The surface this binder covers on its target, the psi subunit of DNA polymerase III from Pinibacter, is part loop and part helix. Exposed leucines, a valine and a tyrosine make a greasy patch, with a lysine at one edge and glutamates at another.

Target sequence: MSFNNVQLPGFLVADLYRRHLVEDYSAIPKIAQPSEPAPIIDKPIQFLGKNLKQFLILACYANEVYLPEAQLEFLGNILKACQLNLGDVAIVNCNSQEVNFSNIGQLQPKYIITFGEESQIHADFRTSAFFEITNKNGINLINAPKLELLNQNTPDGKVLKGRLWNSLKQLLNI

Starting binder, a 63-residue minibinder: NPPFNNELYYIYTMYRLEYRQLERKAKAASGKEAARYLRQMAEIERKYAEFKAKNPAFFAQLQ

Backbone model:
């Protein structure tokens, strides 16, 4: 017997192949339980990197383990310009995992950058404008446009790269 | 049929990113500088081949 569906890349919580098809028949609403003031116990957030500097990068991509290869390469170049590497950060694909203030604490972020359209940004992490640094709950946040717009060799892409760079310098004090 | 190994995926990603960065530098350089980058790429190719040979189940999952 062989398991070729061994939870391939993109499988975990991000993998749209995982269908619980029809089998759900939890017979019943569960037993009413007494109120207990417990925090929501969340699954471990899956991320790429080692999070050594508590710098989270959130993006939303269907059908990817984390990021498309071209965008991951571009992000690697951005990190290098900030004197960082992949080990310093945690890259999270928010298409496969819900991330919000109730569960992000497991990664102890000091900084969060989101890359995506406004509709892809969880309300907890929205700022009033792209590239604006906002502090929420002790965390410094930036929302940036999706990586594909920044990763263009065009005048518009150059403008966006410059705005991102200015925000990163301010965010990281470099 | 082991579960997806996120640590191996990190190492895999680091090899691919470093290789592509060196490839871009080599294409933008000439002479001795380009040769230096090409030698660094060859070293990564050797390390990557060893990594792949040691982790066949992981690489089967990437198919």
């Amino acid at each position: 017997m062989s398991f070729n569906n061994v939870q391939l890349p993109g499988f975990l919580v991000a993998d749209l192949y995982r269908r619980h098809l029809v089998e759900d028949y939890s017979a019943i609403p569960k037993i009413a339980q007494p109120s207990e003031p417990a925090p929501i116990i969340d699954k471990p957030i899956q991320f790429l990197g080692k999070n050594l500097k508590q710098f989270l990068i959130l993006a939303c991509y269907a059908n990817e383990v984390y990021l498309p290869e071209a965008q991951l390469e571009f992000l690697g170049n951005i990190l290098k310009a900030c004197q960082l590497n992949l080990g310093d950060v945690a890259i999270v694909n928010c298409n496969s995992q819900e991330v919000n203030f109730s569960n992000i604490g497991q990664l102890q972020p000091k900084y969060i950058i989101t890359f995506g359209e406004e509709s892809q940004i969880h309300a907890d992490f929205r700022t009033s404008a792209f590239f604006e640094i906002t502090n929420k709950n002790g965390i410094n946040l930036i929302n940036a446009p999706k990586l594909e717009l920044l990763n263009q060799n065009t005048p518009d892409g150059k403008v966006l790269k410059g705005r991102l760079w200015n925000s990163l310098k301010q965010l990281l004090n470099i | 049929n082991p579960p997806f190994n996120n640590e191996l995926y990190y190492i895999y990603t680091m090899y691919r990113l470093e290789y592509r960065q060196l490839e871009r530098k080599a294409k933008a350089a000439s002479g001795k500088e380009a040769a230096r980058y090409l030698r660094q790429m060859a070293e990564i190719e050797r390390k990557y081949a060893e990594f792949k040979a040691k982790n066949p189940a992981f690489f089967a999952q990437l198919q």

The binder began with its first helix across this patch. Its Y9, Y10, T13, M14 and L17 covered the hydrophobic middle, around the target's L48, L72 and L86, while its charged residues paired with the target's K50, E69 and E73. All structures and binding changes here were computed, and none was measured at the bench.

Mutations are always in the binder, and each variant was compared with the parent, the best design up to that point.

With F4Y/N6T/L62N in place, predicted binding fell sharply. In the parent, F4 rested on the target's V65 from a loop, N6 hydrogen-bonded to the target's Y66, and L62 made no lasting contact. The variant could not be placed reliably. An added hydroxyl near V65 or a branched threonine at the start of the helix may have fitted poorly.

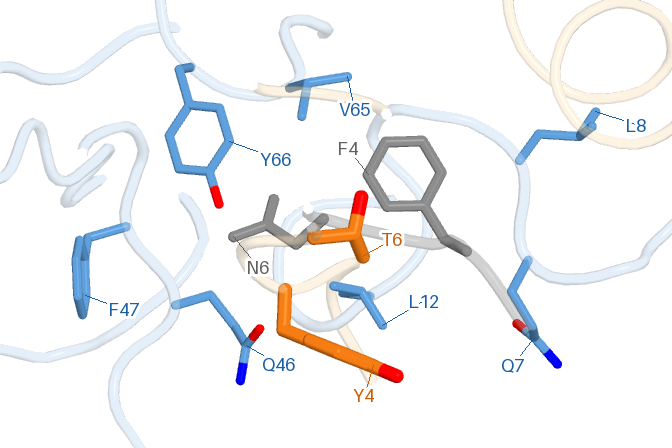
F4Y and N6T overlaid on the parent's pose near target V65 and Y66, with old side chains gray, new ones orange and target residues blue. These views use one predicted model apiece and draw its polar contacts as dashes; the text follows the consensus of the predictions, so the two can differ.

Variant F4Y/L17F/R20Y was modelled as a badly compromised binder. L17 had touched the target's L72 and E73, and R20 had formed a salt bridge with its E69. No trustworthy complex emerged. The bulky rings may have crowded the target's helix, and tyrosine cannot replace arginine's charge.

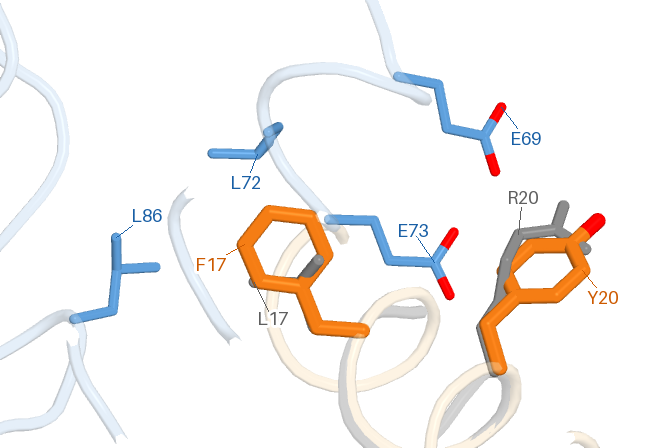
R20Y and L17F overlaid on the parent's pose near target E69, L72 and E73.

As for L17M/L62M, it was predicted to bind about the same. M17 kept the target's L72 but let go of E73, and position 62 stayed off the interface. The pose shifted, taking the binder's T13 away from L72 and L86. Flexible, greasy methionine seemed a passable substitute for leucine, but the parent stayed.

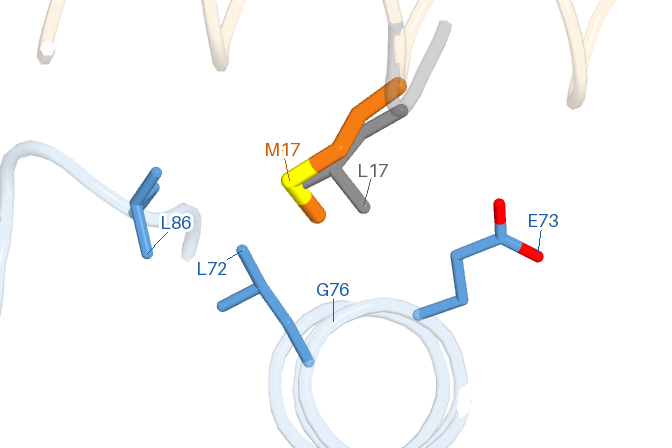
L17M beside target L72, E73 and L86.

Introducing R20Q/Q61K lowered predicted affinity drastically, leaving no dependable pose. Q61, in the third helix, had no steady contact, so suspicion falls on R20Q. Neutral glutamine cannot form arginine's salt bridge to the target's E69, and is shorter for reaching along E73.

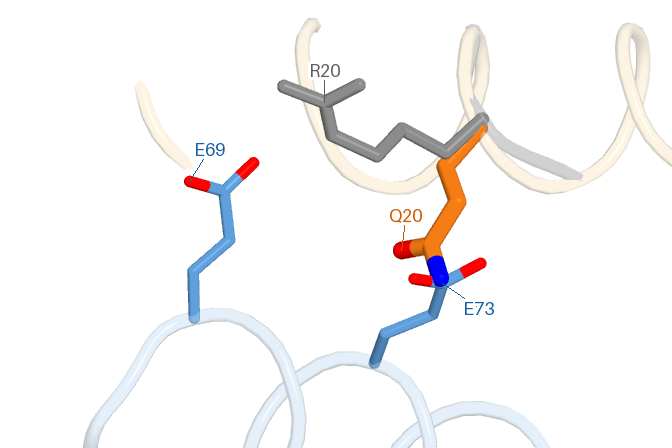
R20Q overlaid on the parent's pose near target E69 and E73.

With F4W/L17T, computed binding dropped steeply, and the binder found no clear position. Tryptophan put a larger ring where F4 had met the target's V65. Threonine offered less hydrophobic surface for the target's L72 and favors helices less than leucine. Either could have been responsible.

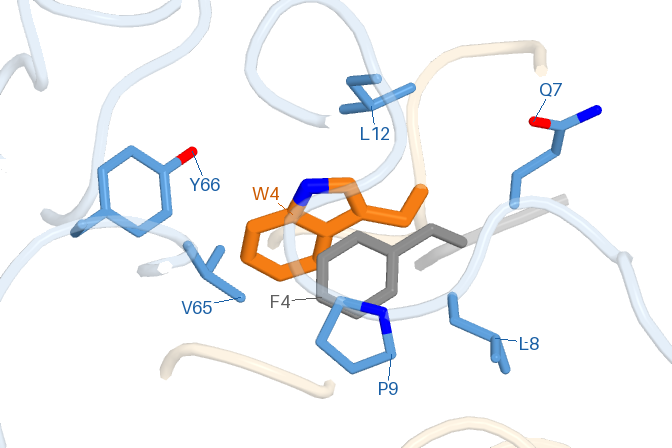
F4W overlaid on the parent's pose near target V65 and Y66.

Variant F4H/Y9V/T13V came out as a far weaker binder in the prediction, without a credible pose. Y9 had spanned the target's L48, V65 and Y66, a stretch probably too broad for valine. The variant also put a polar ring at position 4 and removed the hydroxyl of T13, which had sat among the target's leucines.

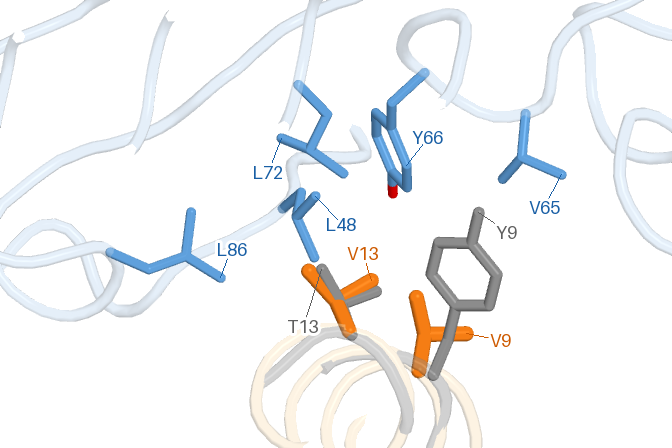
Y9V and T13V overlaid on the parent's pose near target L48, Y66 and L86.

The verdict on Y10L/L62F was about the same predicted binding. In a different pose, L10 still lay against the target's L48, G49, K50 and L86, but lost tyrosine's contact with G87, including a backbone hydrogen bond. F62 made no steady contact. Hydrophobic coverage may matter more here than that bond. Neither mutation was kept.

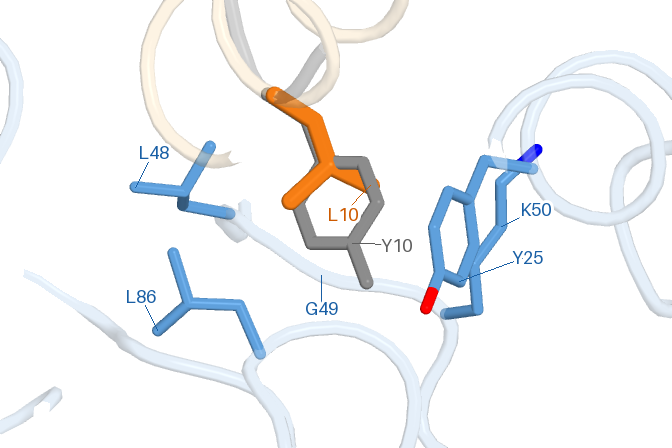
Y10L near target L48, G49, K50 and L86, with the parent overlaid on the variant's pose.

Introducing F4I/M14L raised predicted affinity. The partners were unchanged, with I4 on the target's V65 and L14 on its L86, although the binder sat differently. Compact aliphatic side chains may nest better against these aliphatic partners, but the contacts do not show why, or which mutation helped. This became the parent.

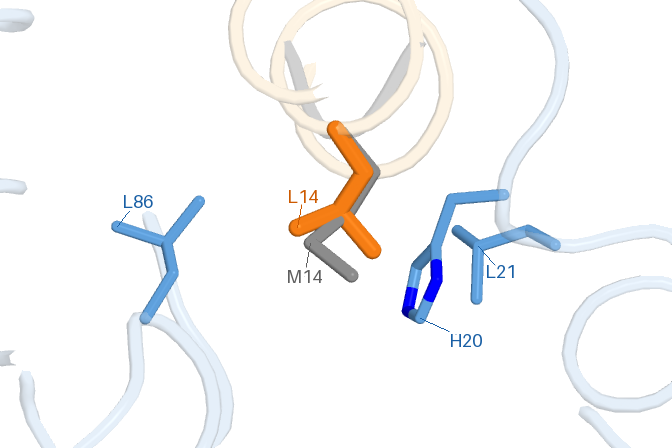
M14L near target L21 and L86, with the parent overlaid on the variant's pose.

With R16S/N55K added, predicted binding plunged and the pose became uncertain. R16 had leaned on the target's E69 and formed a salt bridge with it, whereas N55 sat in a loop without a steady partner. Serine has neither arginine's reach nor its charge, making R16S the likelier cause.

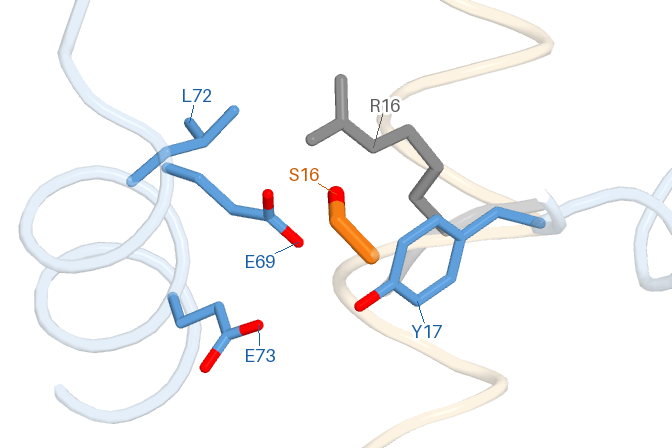
R16S overlaid on the parent's pose near target E69 and E73.

Variant Y10H/R16E/R20I was modelled as a much poorer binder, with no reliable placement. In this parent, R16 paired with the target's E69 and R20 with its E73. Both positive charges went, and E16 would be expected to repel those glutamates. Histidine also made position 10 more polar beside the target's L48 and L86.

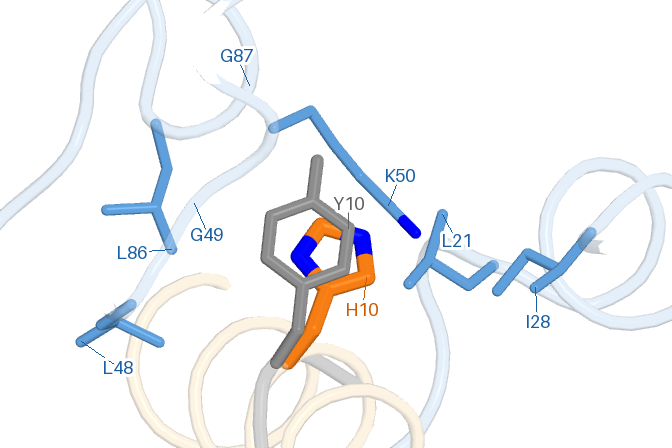
Y10H overlaid on the parent's pose near target L48, K50 and L86.

For E7V/R24A/E43D, the prediction was weaker binding. E7 had formed a salt bridge with the target's K50, and R24 with its E73. In the changed pose, neither V7 nor A24 held any lasting contact, and position 43 had none before or after. Losing charge pairs at both ends of the interface plausibly explains the decline.

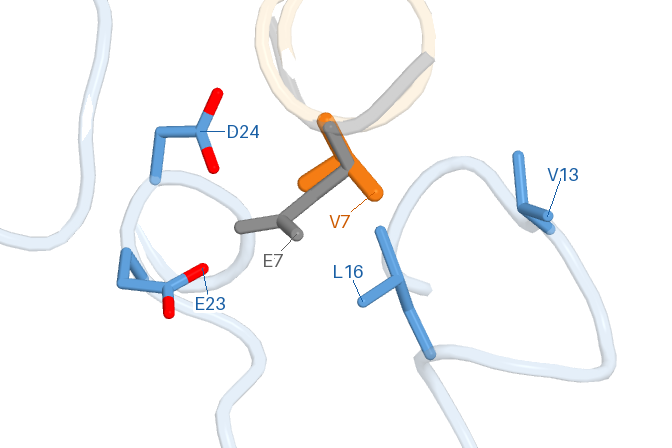
E7V near target L16, E23 and D24, with the parent overlaid on the variant's pose.

Introducing L17V/R46E/N55D cut predicted affinity severely, and no convincing complex formed. Only L17 had touched the target, at E73, and valine is shorter and less comfortable in a helix. The other mutations made the binder more negative, which might also hurt near an acidic surface.

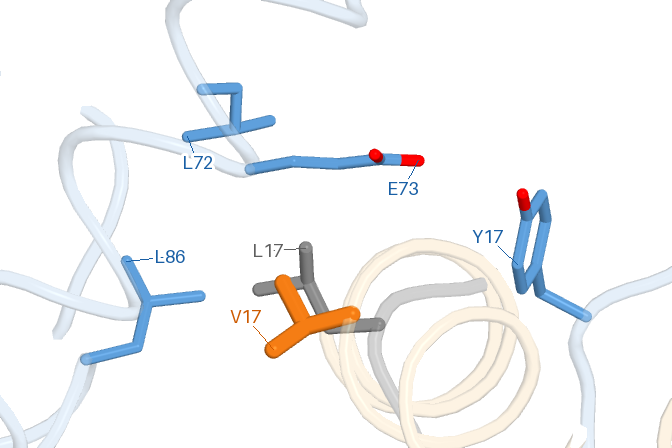
L17V overlaid on the parent's pose near target L72 and E73.

With L17K/R46W, computed binding fell a long way, and the model could not settle on a pose. Lysine might seem a natural partner for the target's E73, but position 17 also borders its L72, where a charge could be costly. An effect of tryptophan in the second helix cannot be excluded.

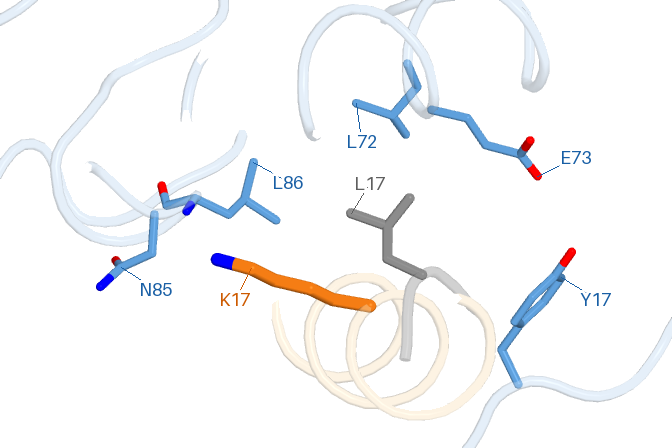
L17K overlaid on the parent's pose near target L72, E73 and L86.

Variant E18I/E45R behaved as a weaker binder in the model. Neither glutamate had steadily contacted the target, and R45 did not either. I18, however, met the target's L8 and L12, outside the original patch, in a different pose. The new greasy spot may have encouraged a less favorable arrangement.

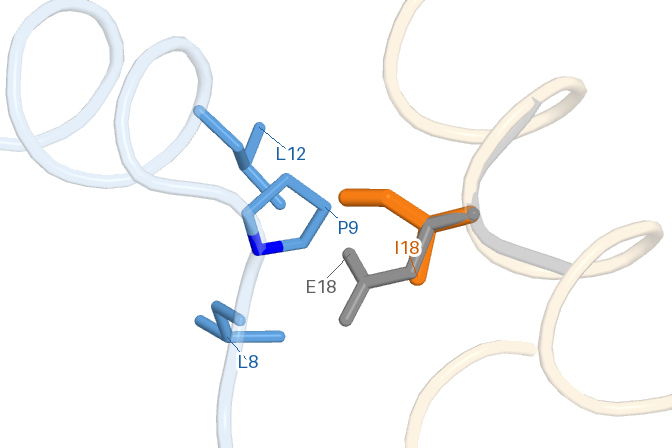
E18I near target L8, P9 and L12, with the parent overlaid on the variant's pose.

The result for Y9E/E18Q/E23P was far weaker predicted binding, with no well-defined pose. Y9E put a charge where a ring had covered the target's L48, V65 and Y66. E18 and E23 had no steady partners, but proline at 23 could have kinked the binding helix.

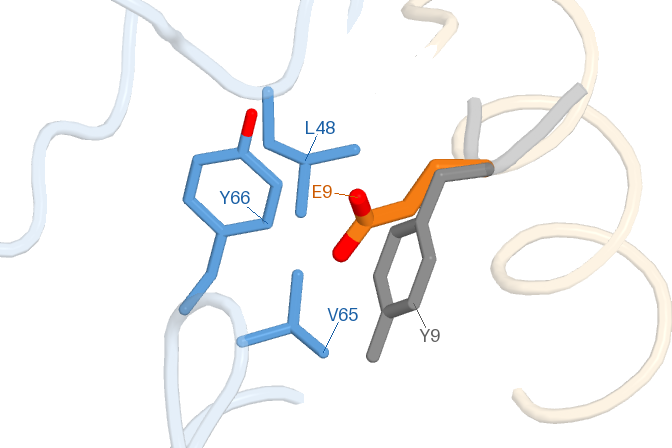
Y9E overlaid on the parent's pose near target L48, V65 and Y66.

Introducing N6S/E7D/Y12M increased predicted affinity. N6 had hydrogen-bonded to the target's Q46 and Y66, while S6 only grazed F47 and Y66. D7 preserved the salt bridge to the target's K50, and position 12 remained without a steady contact. The pose changed, perhaps because shorter side chains let the helix settle differently, but the contacts do not explain the gain. All three mutations were carried forward.

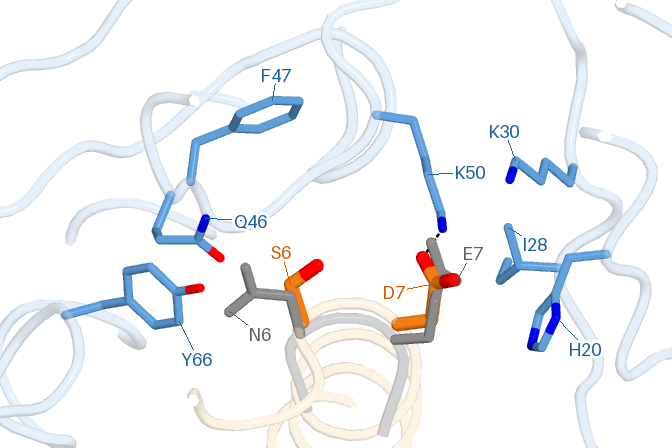
E7D and N6S beside target F47, K50 and Y66.

With T13S/A60R, predicted binding stayed about level. T13 had nestled against the target's L72 and L86, whereas serine, a methyl group smaller, just brushed these and L48. R60 found no steady partner. Elsewhere, the binder's L17 gained the target's L72 and R24 hydrogen-bonded to N77, while R16 lost its salt bridge to E69. These shifts may have cancelled out, and the parent was retained.

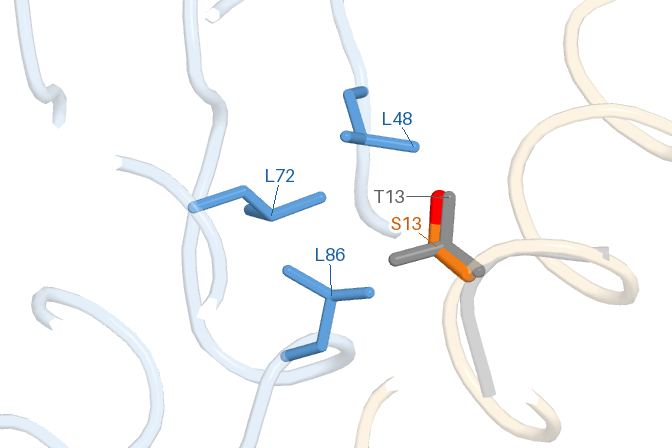
T13S beside target L48, L72 and L86.

The best design overall therefore carried F4I/N6S/E7D/Y12M/M14L. It was predicted to bind far better than the starting binder, with a confidently modelled interface.

Final binder: NPPINSDLYYIMTLYRLEYRQLERKAKAASGKEAARYLRQMAEIERKYAEFKAKNPAFFAQLQ

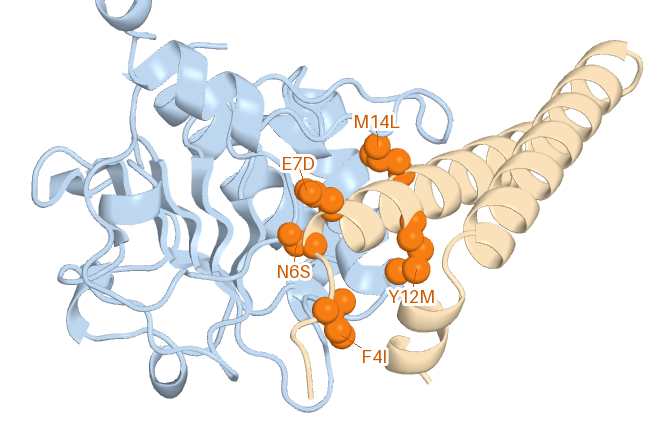
The final complex, with the target pale blue, the binder pale orange and side chains that differ from the start as orange spheres.

For this target, the predictions favor a helix with a hydrophobic middle and matching charges at its ends, though mutations always came in groups, so each preference is an inference. The binder's Y9 covers the target's L48, V65 and Y66 and seems to need its broad ring. Position 10 suits tyrosine or leucine over L48 and L86, and position 13 accepts a small threonine or serine. Isoleucine at 4 and leucine at 14 were favored together, against V65 and L86. Position 17 suits leucine or methionine.

Around that core, the predictions favor an acid at binder position 7 for the target's K50, serine at 6 alongside D7 and M12, and arginines at 16, 20 and 24 for the target's E69 and E73. They argue against removing those charges, putting tyrosine, tryptophan or histidine at 4, using aromatic, beta-branched or charged residues at 17, adding a greasy side chain at 18, or placing proline in the binding helix.